A tryptophan on a β-strand, with a proline-containing loop and several acidic side chains sharing the same site, marks the surface of the divalent-cation tolerance protein CutA addressed here by an antibody Fv. All structures and binding outcomes are computational predictions, and none has been measured.

Target sequence: MILVTAPKGKGVEIARKLVEARIAACVNVGNVKSIYWWQGKIEEDDEEILVIKTRLELVDKIVEYVKRIHPYQVPEIIILPIIGGYEEYLRWVRENTRK

Starting Fv: VH: QVQLVQSGAEVKKPGSSVKVSCKASGGSISDYGIGWVRQAPGQGLEWVGSVVPYFDTVNYARKFQGRVTITADKSSNIAYMELTSLRFEDTAVYYCARNLQPVSPKRVKSGLGPFGVWGQGTTVTVSS VL: QSALTQPPSASGSPGQSVTISCTGTYNDVGFLDYVSWYQQHAGKVPKLMIFEVSKRPSGVPDRFSGSKSGNTASLTVSGLQAEDEADYYCSSADFSLNAAVFGGGTKLTVL

A model of the two together, with the target as the first chain:
């Protein structure tokens, strides 16, 4: 599973491209408020968050793809292991991503 | 009030190299994208490339890849552009320019504009 | 790498309004609100007039305004004055190339 944040409207675009390329089975896109320290100030942004579901073997491909097309200076790209879940859903993820 | 002061005019032969400096005063370059924009005689503005000193990143226009190197020395507050294998068509005024806003991880990549502060320009003449 | 398309010239009489267009693609003008306009008087350095489509830097008069629709941005100069006679360039990031692109420039003449 991969978490990515993006400018509003651009998260949906990235999500569609990942699914169309079959390197992600599903991408959830949500609205998020980001609050963070930068150079001695607290910054606040309204963004989109992507929750990307794929196979472990495709993670590096997604990271490189997102890095290439992401407009941010330092894109937020975080990898989380899926330690388990509903097996039918996990099987569906494996079946709907390219070899 | 930040100012960008560039090195003086240069006359170069075809095939040689030029290195233009851009020193900031009244503010730092380290937290900003520094772009290089050129203007040939009677022509428009053309982006050459940029450096973001905080993240040590560079971007070059495709036309100049392989011939241009853009660097920054944060300690001396100077950015540099070096252009090699000079051609007659490289004759231009070369500007350094600083992005209006400081860099942030969640802002658009810096060094691509908007350029709020411009150096005075450095005339590079390529002639035999 | 492509340039943005601007008319080569524009003109108006003092007190009138003039609009200069800047046409790009989805990957530059159309991608984000990241269009800038620069004014350049003959023999001078460029000056930032508009950024992020419609925002003015401090010290730029409000008779300079910007807008965007689709892949076309516009600079409007209202209440035209003699000192507005200059070259005007639009610019955007090209997010497919991670590069900046400029328009070819528009020579504004005050009649």
């Amino acid at each position: 599973m991969i978490l990515v944040t993006a400018p509003k409207g651009k998260g949906v675009e990235i999500a569609r491209k990942l699914v169309e390329a079959r390197i992600a089975a599903c991408v959830n896109v949500g609205n998020v408020k980001s609050i963070y320290w930068w150079q001695g100030k607290i910054e606040e942004d309204d963004e989109e968050i992507l929750v990307i579901k794929t196979r472990l073997e495709l993670v590096d491909k997604i990271v490189e793809y997102v890095k290439r097309i992401h407009p941010y200076q330092v894109p937020e790209i975080i990898i989380l292991p899926i330690i388990g879940g509903y097996e039918e859903y996990l099987r569906w993820v494996r079946e709907n991503t390219r070899k | 009030q930040v100012q960008l002061v560039q090195s003086g005019a240069e006359v170069k032969k075809p095939g040689s190299s030029v290195k233009v400096s851009c020193k900031a005063s009244g503010g730092s370059i380290s937290d900003y994208g520094i772009g290089w924009v050129r203007q040939a005689p009677g022509q428009g503005l053309e982006w050459v490339g940029s450096v973001v000193p905080y993240f040590d990143t560079v971007n070059y226009a495709r036309k100049f890849q392989g011939r241009v190197t853009i660097t920054a020395d944060k300690s001396s507050n100077i950015a540099y552009m070096e252009l090699t294998s000079l051609r007659f068509e490289d004759t231009a005024v070369y500007y350094c320019a600083r992005n209006l806003q400081p860099v942030s991880p969640k802002r658009v990549k810096s060094g691509l504009g908007p350029f709020g502060v411009w150096g005075q320009g450095t005339t590079v003449t390529v002639s035999s | 790498q492509s340039a943005l398309t601007q008319p080569p010239s524009a003109s108006g009489s003092p007190g009138q309004s003039v609009t200069i267009s800047c046409t790009g693609t989805y990957n530059d003008v159309g991608f984000l609100d990241y269009v800038s306009w620069y004014q350049q008087h003959a023999g001078k350095v460029p000056k930032l007039m508009i950024f992020e489509v419609s925002k003015r830097p401090s010290g730029v008069p409000d008779r300079f305004s910007g807008s965007k629709s689709g892949n076309t941005a516009s600079l409007t100069v209202s209440g035209l004055q003699a000192e507005d006679e200059a070259d005007y360039y639009c610019s955007s990031a090209d997010f497919s190339l991670n590069a900046a692109v400029f328009g070819g420039g528009t020579k504004l003449t005050v009649l």

Heavy- and light-chain residues carry the prefixes H: and L: and are numbered sequentially along each chain; unprefixed residues belong to CutA. Each design is compared with the parent, the best sequence up to that point.

Initially, CDR-H3 supplies most of the contacts. H:P105 rests on W38 and V74, H:K106 forms salt bridges with E47 and E76, and the loop's backbone hydrogen-bonds to P71, Q73 and V74. The light chain lies against K10, E13 and P71.

## Design 1

With H:D31->Q and H:R107->M, computed binding goes down. In the parent, H:D31 in CDR-H1 hydrogen-bonds to Q39, and H:R107 in CDR-H3 pairs its backbone with that of Q73. Both replacements remove a charge, but the variant is not placed reliably enough to show which matters.

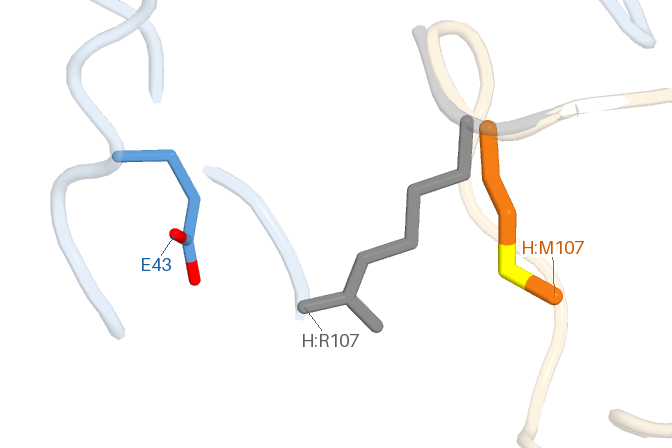
H:R107->M is shown near E43, with the old side chain gray, the new one orange and target residues blue. These views use one predicted model apiece and draw its polar contacts as dashes; a bond that most other predictions lack is treated as absent in the text.

## Design 2

Computed binding falls with H:S110->Y and L:F31->L. The backbone of H:S110 originally bonds to Q73, while L:F31 in CDR-L1 covers K10 and P71. No dependable pose emerges, so crowding by tyrosine and loss of the phenylalanine ring remain only possibilities.

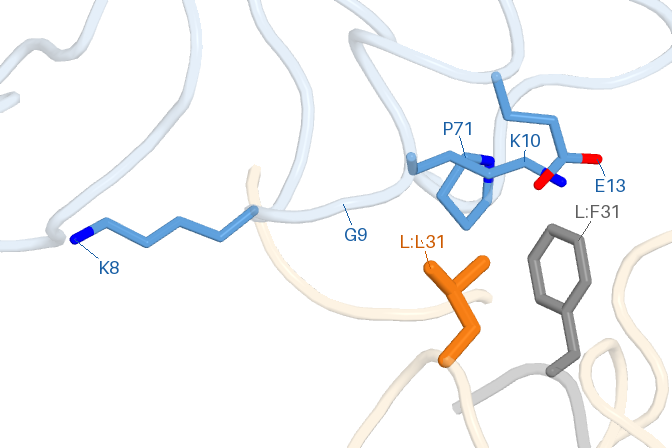
L:F31->L is shown with K10, E13 and P71.

## Design 3

H:F55->I with H:S104->H leaves computed binding about level. Serine only touches W38, whereas histidine, both aromatic and polar, also packs against Y36 and E43 and hydrogen-bonds to both. In CDR-H2, isoleucine keeps Q73 but gives up V74, and contacts from H:V103, L:Y26 and L:L32 lapse. Gains and losses may cancel, and neither replacement is kept.

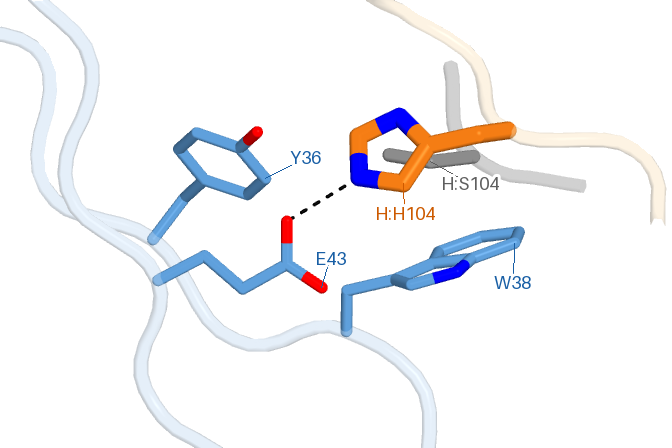
H:S104->H is shown with Y36, W38 and E43.

## Design 4

Computed binding holds steady after L:Y26->D and L:F31->E. The tyrosine's hydrogen bonds to K10 and E13 disappear, and aspartate finds no lasting partner. Glutamate trades the phenylalanine's packing for a salt bridge with K10, which may compensate. The parent stays.

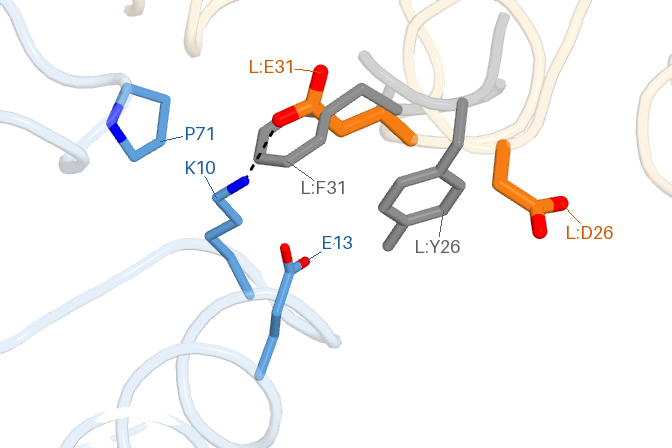
L:F31->E and L:Y26->D are shown with K10, E13 and P71.

## Design 5

Pairing H:D31->P with H:K109->W makes little difference to computed binding. Proline loses the bond to Q39. Tryptophan lies on Q73, abandoning the lysine's hydrogen bonds to the H70 and P71 backbone and its packing on P71 and Y72. Meanwhile H:Q101, H:P102 and H:R107 take over from H:P105 on W38, suggesting that the loop settles into a comparable arrangement. The pair is not adopted.

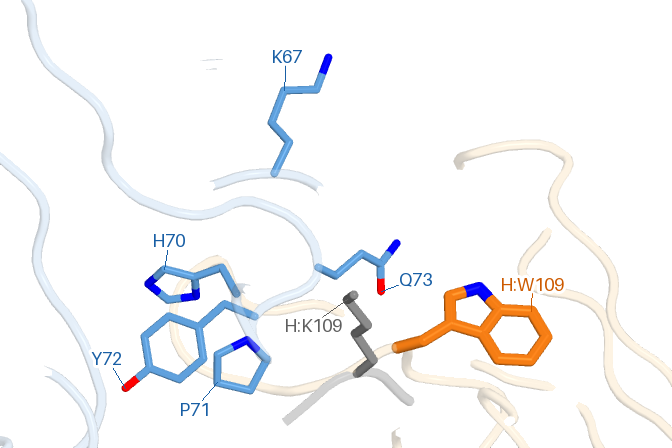
H:K109->W is shown with K67 and the H70 to Q73 segment.

## Design 6

H:V108->G and H:K109->P together lower computed binding. The valine only grazes P71 and Q73, but the lysine engages H70, P71 and Y72. The new pose is uncertain. Glycine adds flexibility and proline removes a backbone hydrogen-bond donor, and either could unsettle CDR-H3.

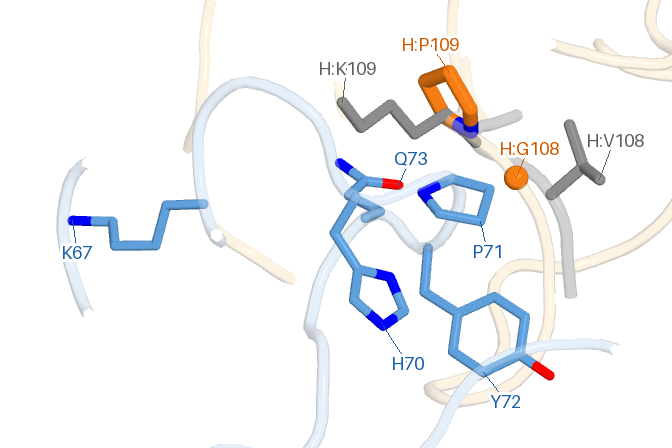
H:K109->P and H:V108->G are shown with K67 and H70 to Q73.

## Design 7

For H:R107->E with L:F95->M, computed binding drops. The parent uses the H:R107 backbone to hold Q73 and L:F95, in CDR-L3, to cover P71. A negative charge may be unwelcome near E43, although the lack of a trustworthy pose leaves this untested.

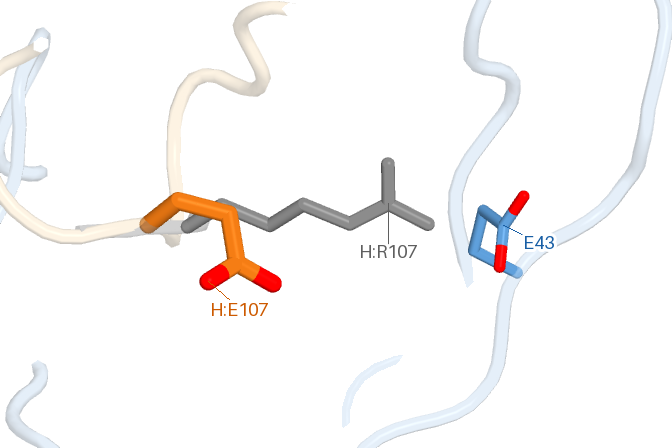
H:R107->E is shown near E43.

## Design 8

Computed binding goes down when H:V103->Y accompanies H:K106->I. The valine bonds to W38 through its backbone. The lysine extends past S34, Y36 and Y72, hydrogen-bonds to T5 and pairs with E47 and E76. The variant's contacts are unresolved, but short, uncharged isoleucine cannot form those salt bridges, a plausible cost.

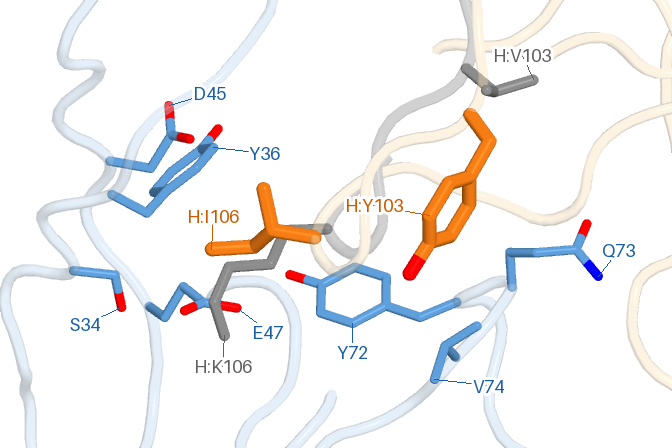
H:K106->I and H:V103->Y are shown with Y36, E47, Y72 and neighboring residues.

## Design 9

Introducing H:F55->W and H:K109->R reduces computed binding. Both enlarge side chains that meet the same target loop, at Q73 and V74 and at H70 to Y72 respectively, and no reliable pose results. Bulk at H:109 is an incomplete explanation, since design 5 accommodates tryptophan there.

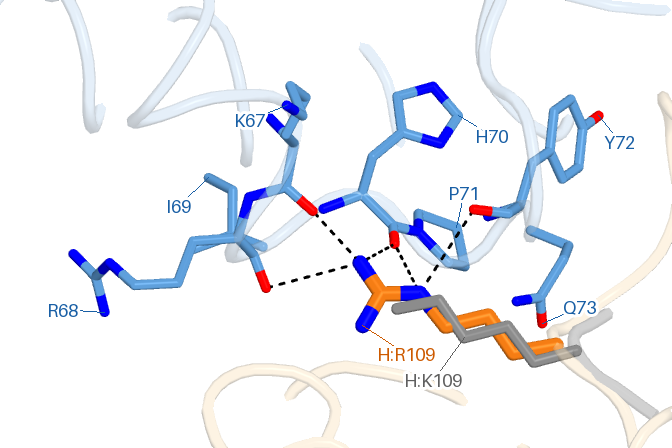
H:K109->R is shown with the K67 to Q73 segment.

## Design 10

The combination of H:R107->I and L:F95->W also sends computed binding down. Branched isoleucine could disturb the backbone pairing with Q73, or tryptophan could be too large for the phenylalanine's place on P71. The model is too uncertain to distinguish these ideas.

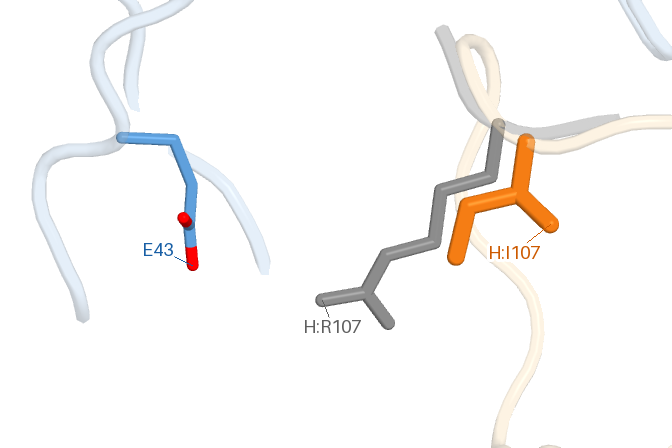
H:R107->I is shown near E43.

## Design 11

With H:P105->Y and L:Y26->H, computed binding declines and the pose becomes doubtful. The proline normally packs on W38 and V74 while its backbone bonds to V74; tyrosine is larger and restrains the backbone less. Design 4 tolerates losing the L:Y26 bonds to K10 and E13, which points tentatively to the proline replacement.

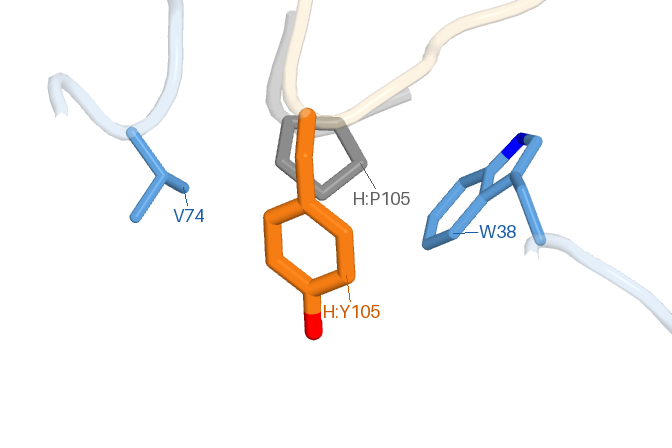
H:P105->Y is shown with W38 and V74.

## Design 12

Computed binding goes down sharply with H:V52->Y and H:V103->D. In the parent, H:V52 in CDR-H2 just brushes Q73, and the H:V103 backbone bonds to W38. These sparse contacts do not explain so large a fall, and the variant offers no credible pose to inspect.

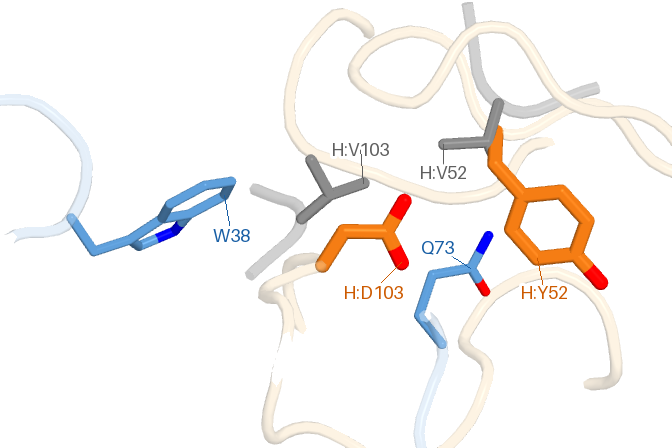
H:V103->D and H:V52->Y are shown with W38 and Q73.

## Design 13

After H:S104->D and H:R107->S, computed binding is essentially unchanged. Aspartate adds a hydrogen bond and packing with Y36, perhaps offset by its closeness to the like-charged E43. Serine preserves the backbone bond to Q73, so that contact does not require arginine. The starting sequence remains the parent.

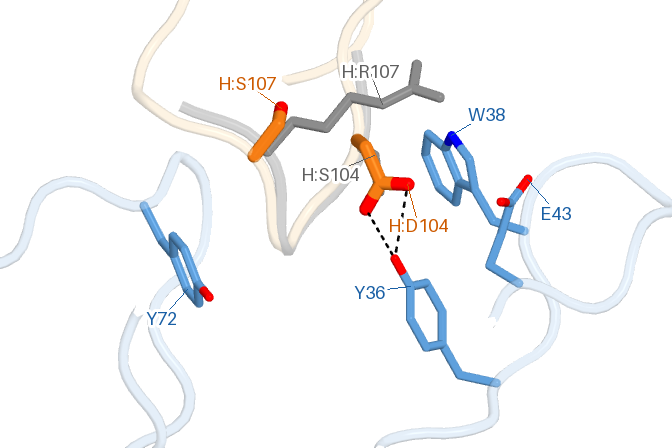
H:S104->D and H:R107->S are shown with Y36, W38, E43 and Y72.

## Design 14

With H:D31->L and L:F95->M, computed binding goes up. Leucine packs against Q39 where aspartate hydrogen-bonded, and H:Y54 now supplies a hydrogen bond to that residue. Flexible, nonpolar methionine keeps P71 and also reaches I69. Elsewhere, H:V103 gains Q73, L:Y26 shifts toward K17 and L:F31 leaves P71.

The added nonpolar packing may help, but neither replacement is tested alone, and the same methionine is part of the drop in design 7. Both are carried into the new parent.

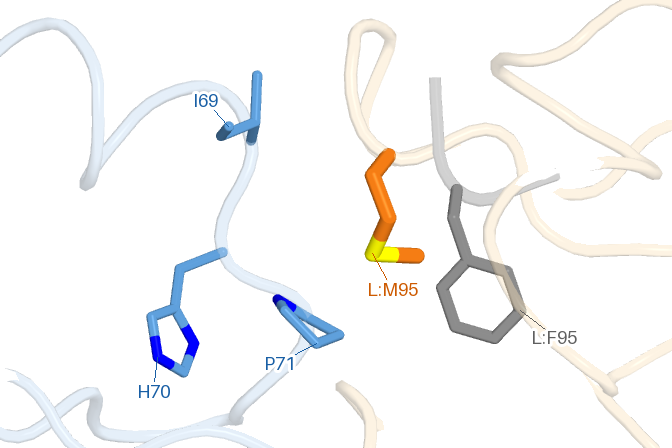
L:F95->M is shown with I69, H70 and P71.

## Design 15

H:S104->H with H:K106->R raises computed binding substantially. Where serine makes only glancing contact, histidine packs on Y36, W38 and E43 and hydrogen-bonds to Y36 and E43. Arginine retains the lysine's bond to T5, its packing and its salt bridges with E47 and E76; its broad guanidinium group may suit this acidic pair. H:R107 gains a salt bridge with D45, while the H:V103 bond to W38 and some light-chain contacts lapse.

Histidine makes the same contacts in design 3 without a net gain, so the benefit cannot be assigned to it alone. This design becomes the parent.

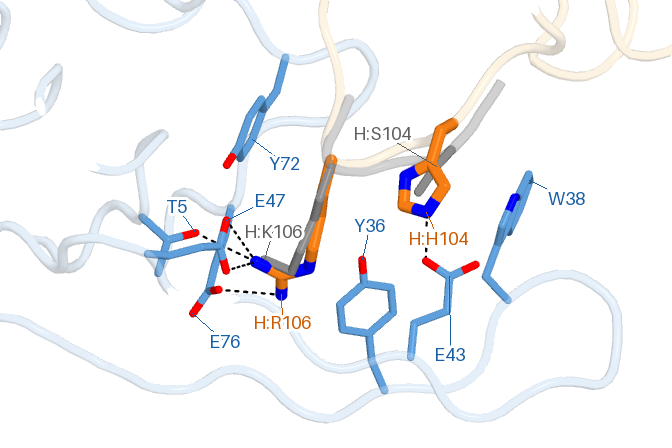
H:K106->R and H:S104->H are shown with T5, Y36, W38, E43, E47, Y72 and E76.

## Design 16

Computed binding barely moves with L:F31->Y and L:M95->F. Tyrosine keeps the contacts with K10 and E13 and adds a hydrogen bond to the I69 backbone. The restored phenylalanine only skims R68 and P71, losing methionine's packing on I69, and H:P105 drops a backbone bond to Q73. These effects may balance, and the parent is retained.

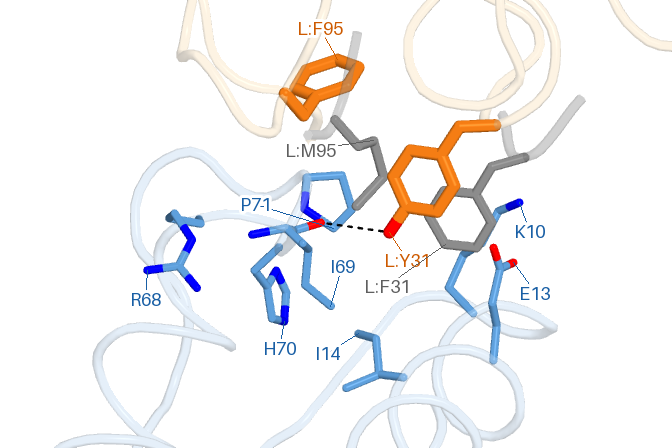
L:F31->Y and L:M95->F are shown with K10, E13, I14 and R68 to P71.

## Final design and site preferences

Design 15 is the best overall, carrying H:D31->L, H:S104->H, H:K106->R and L:F95->M. Its computed binding is far above that of the starting Fv, and its interface is modelled with moderate confidence.

Final Fv: VH: QVQLVQSGAEVKKPGSSVKVSCKASGGSISLYGIGWVRQAPGQGLEWVGSVVPYFDTVNYARKFQGRVTITADKSSNIAYMELTSLRFEDTAVYYCARNLQPVHPRRVKSGLGPFGVWGQGTTVTVSS VL: QSALTQPPSASGSPGQSVTISCTGTYNDVGFLDYVSWYQQHAGKVPKLMIFEVSKRPSGVPDRFSGSKSGNTASLTVSGLQAEDEADYYCSSADMSLNAAVFGGGTKLTVL

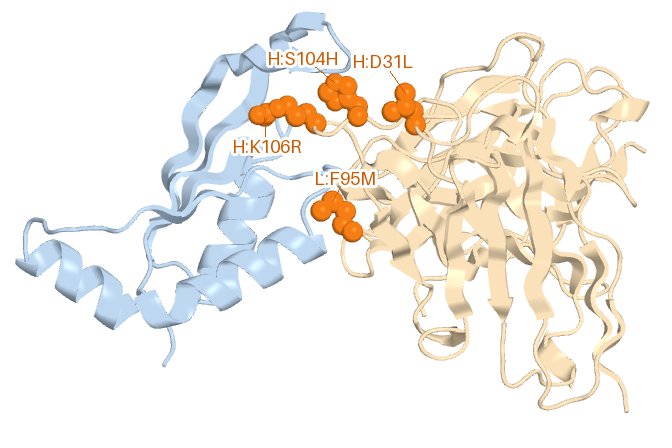
The final complex is shown with CutA pale blue, the Fv pale orange and the replaced side chains as orange spheres.

The predictions favor a CDR-H3 that hydrogen-bonds along the P71 to V74 backbone and offers a long, positive side chain at H:106 to E47 and E76. The best combination has arginine there, proline at H:105 against W38 and V74, and histidine at H:104 bonding to Y36 and E43. H:R107 reaches D45, and H:K109 engages backbone from K67 to P71. Around this core, the favored arrangement has aromatic H:Y54 and H:F55 on W38, leucine at H:31 against Q39 and methionine at L:95 over I69 and P71. CDR-L1 appears more permissive, accepting either packing or a salt bridge at K10.

The predictions disfavor designs that remove the charge at H:106, replace H:P105 with tyrosine, put glycine and proline at H:108 and H:109, or place glutamate or a nonpolar side chain at H:107. Tyrosine at H:52 with aspartate at H:103 is the clearest combination to avoid. Because every replacement is made as part of a pair, these single-position preferences remain inferences.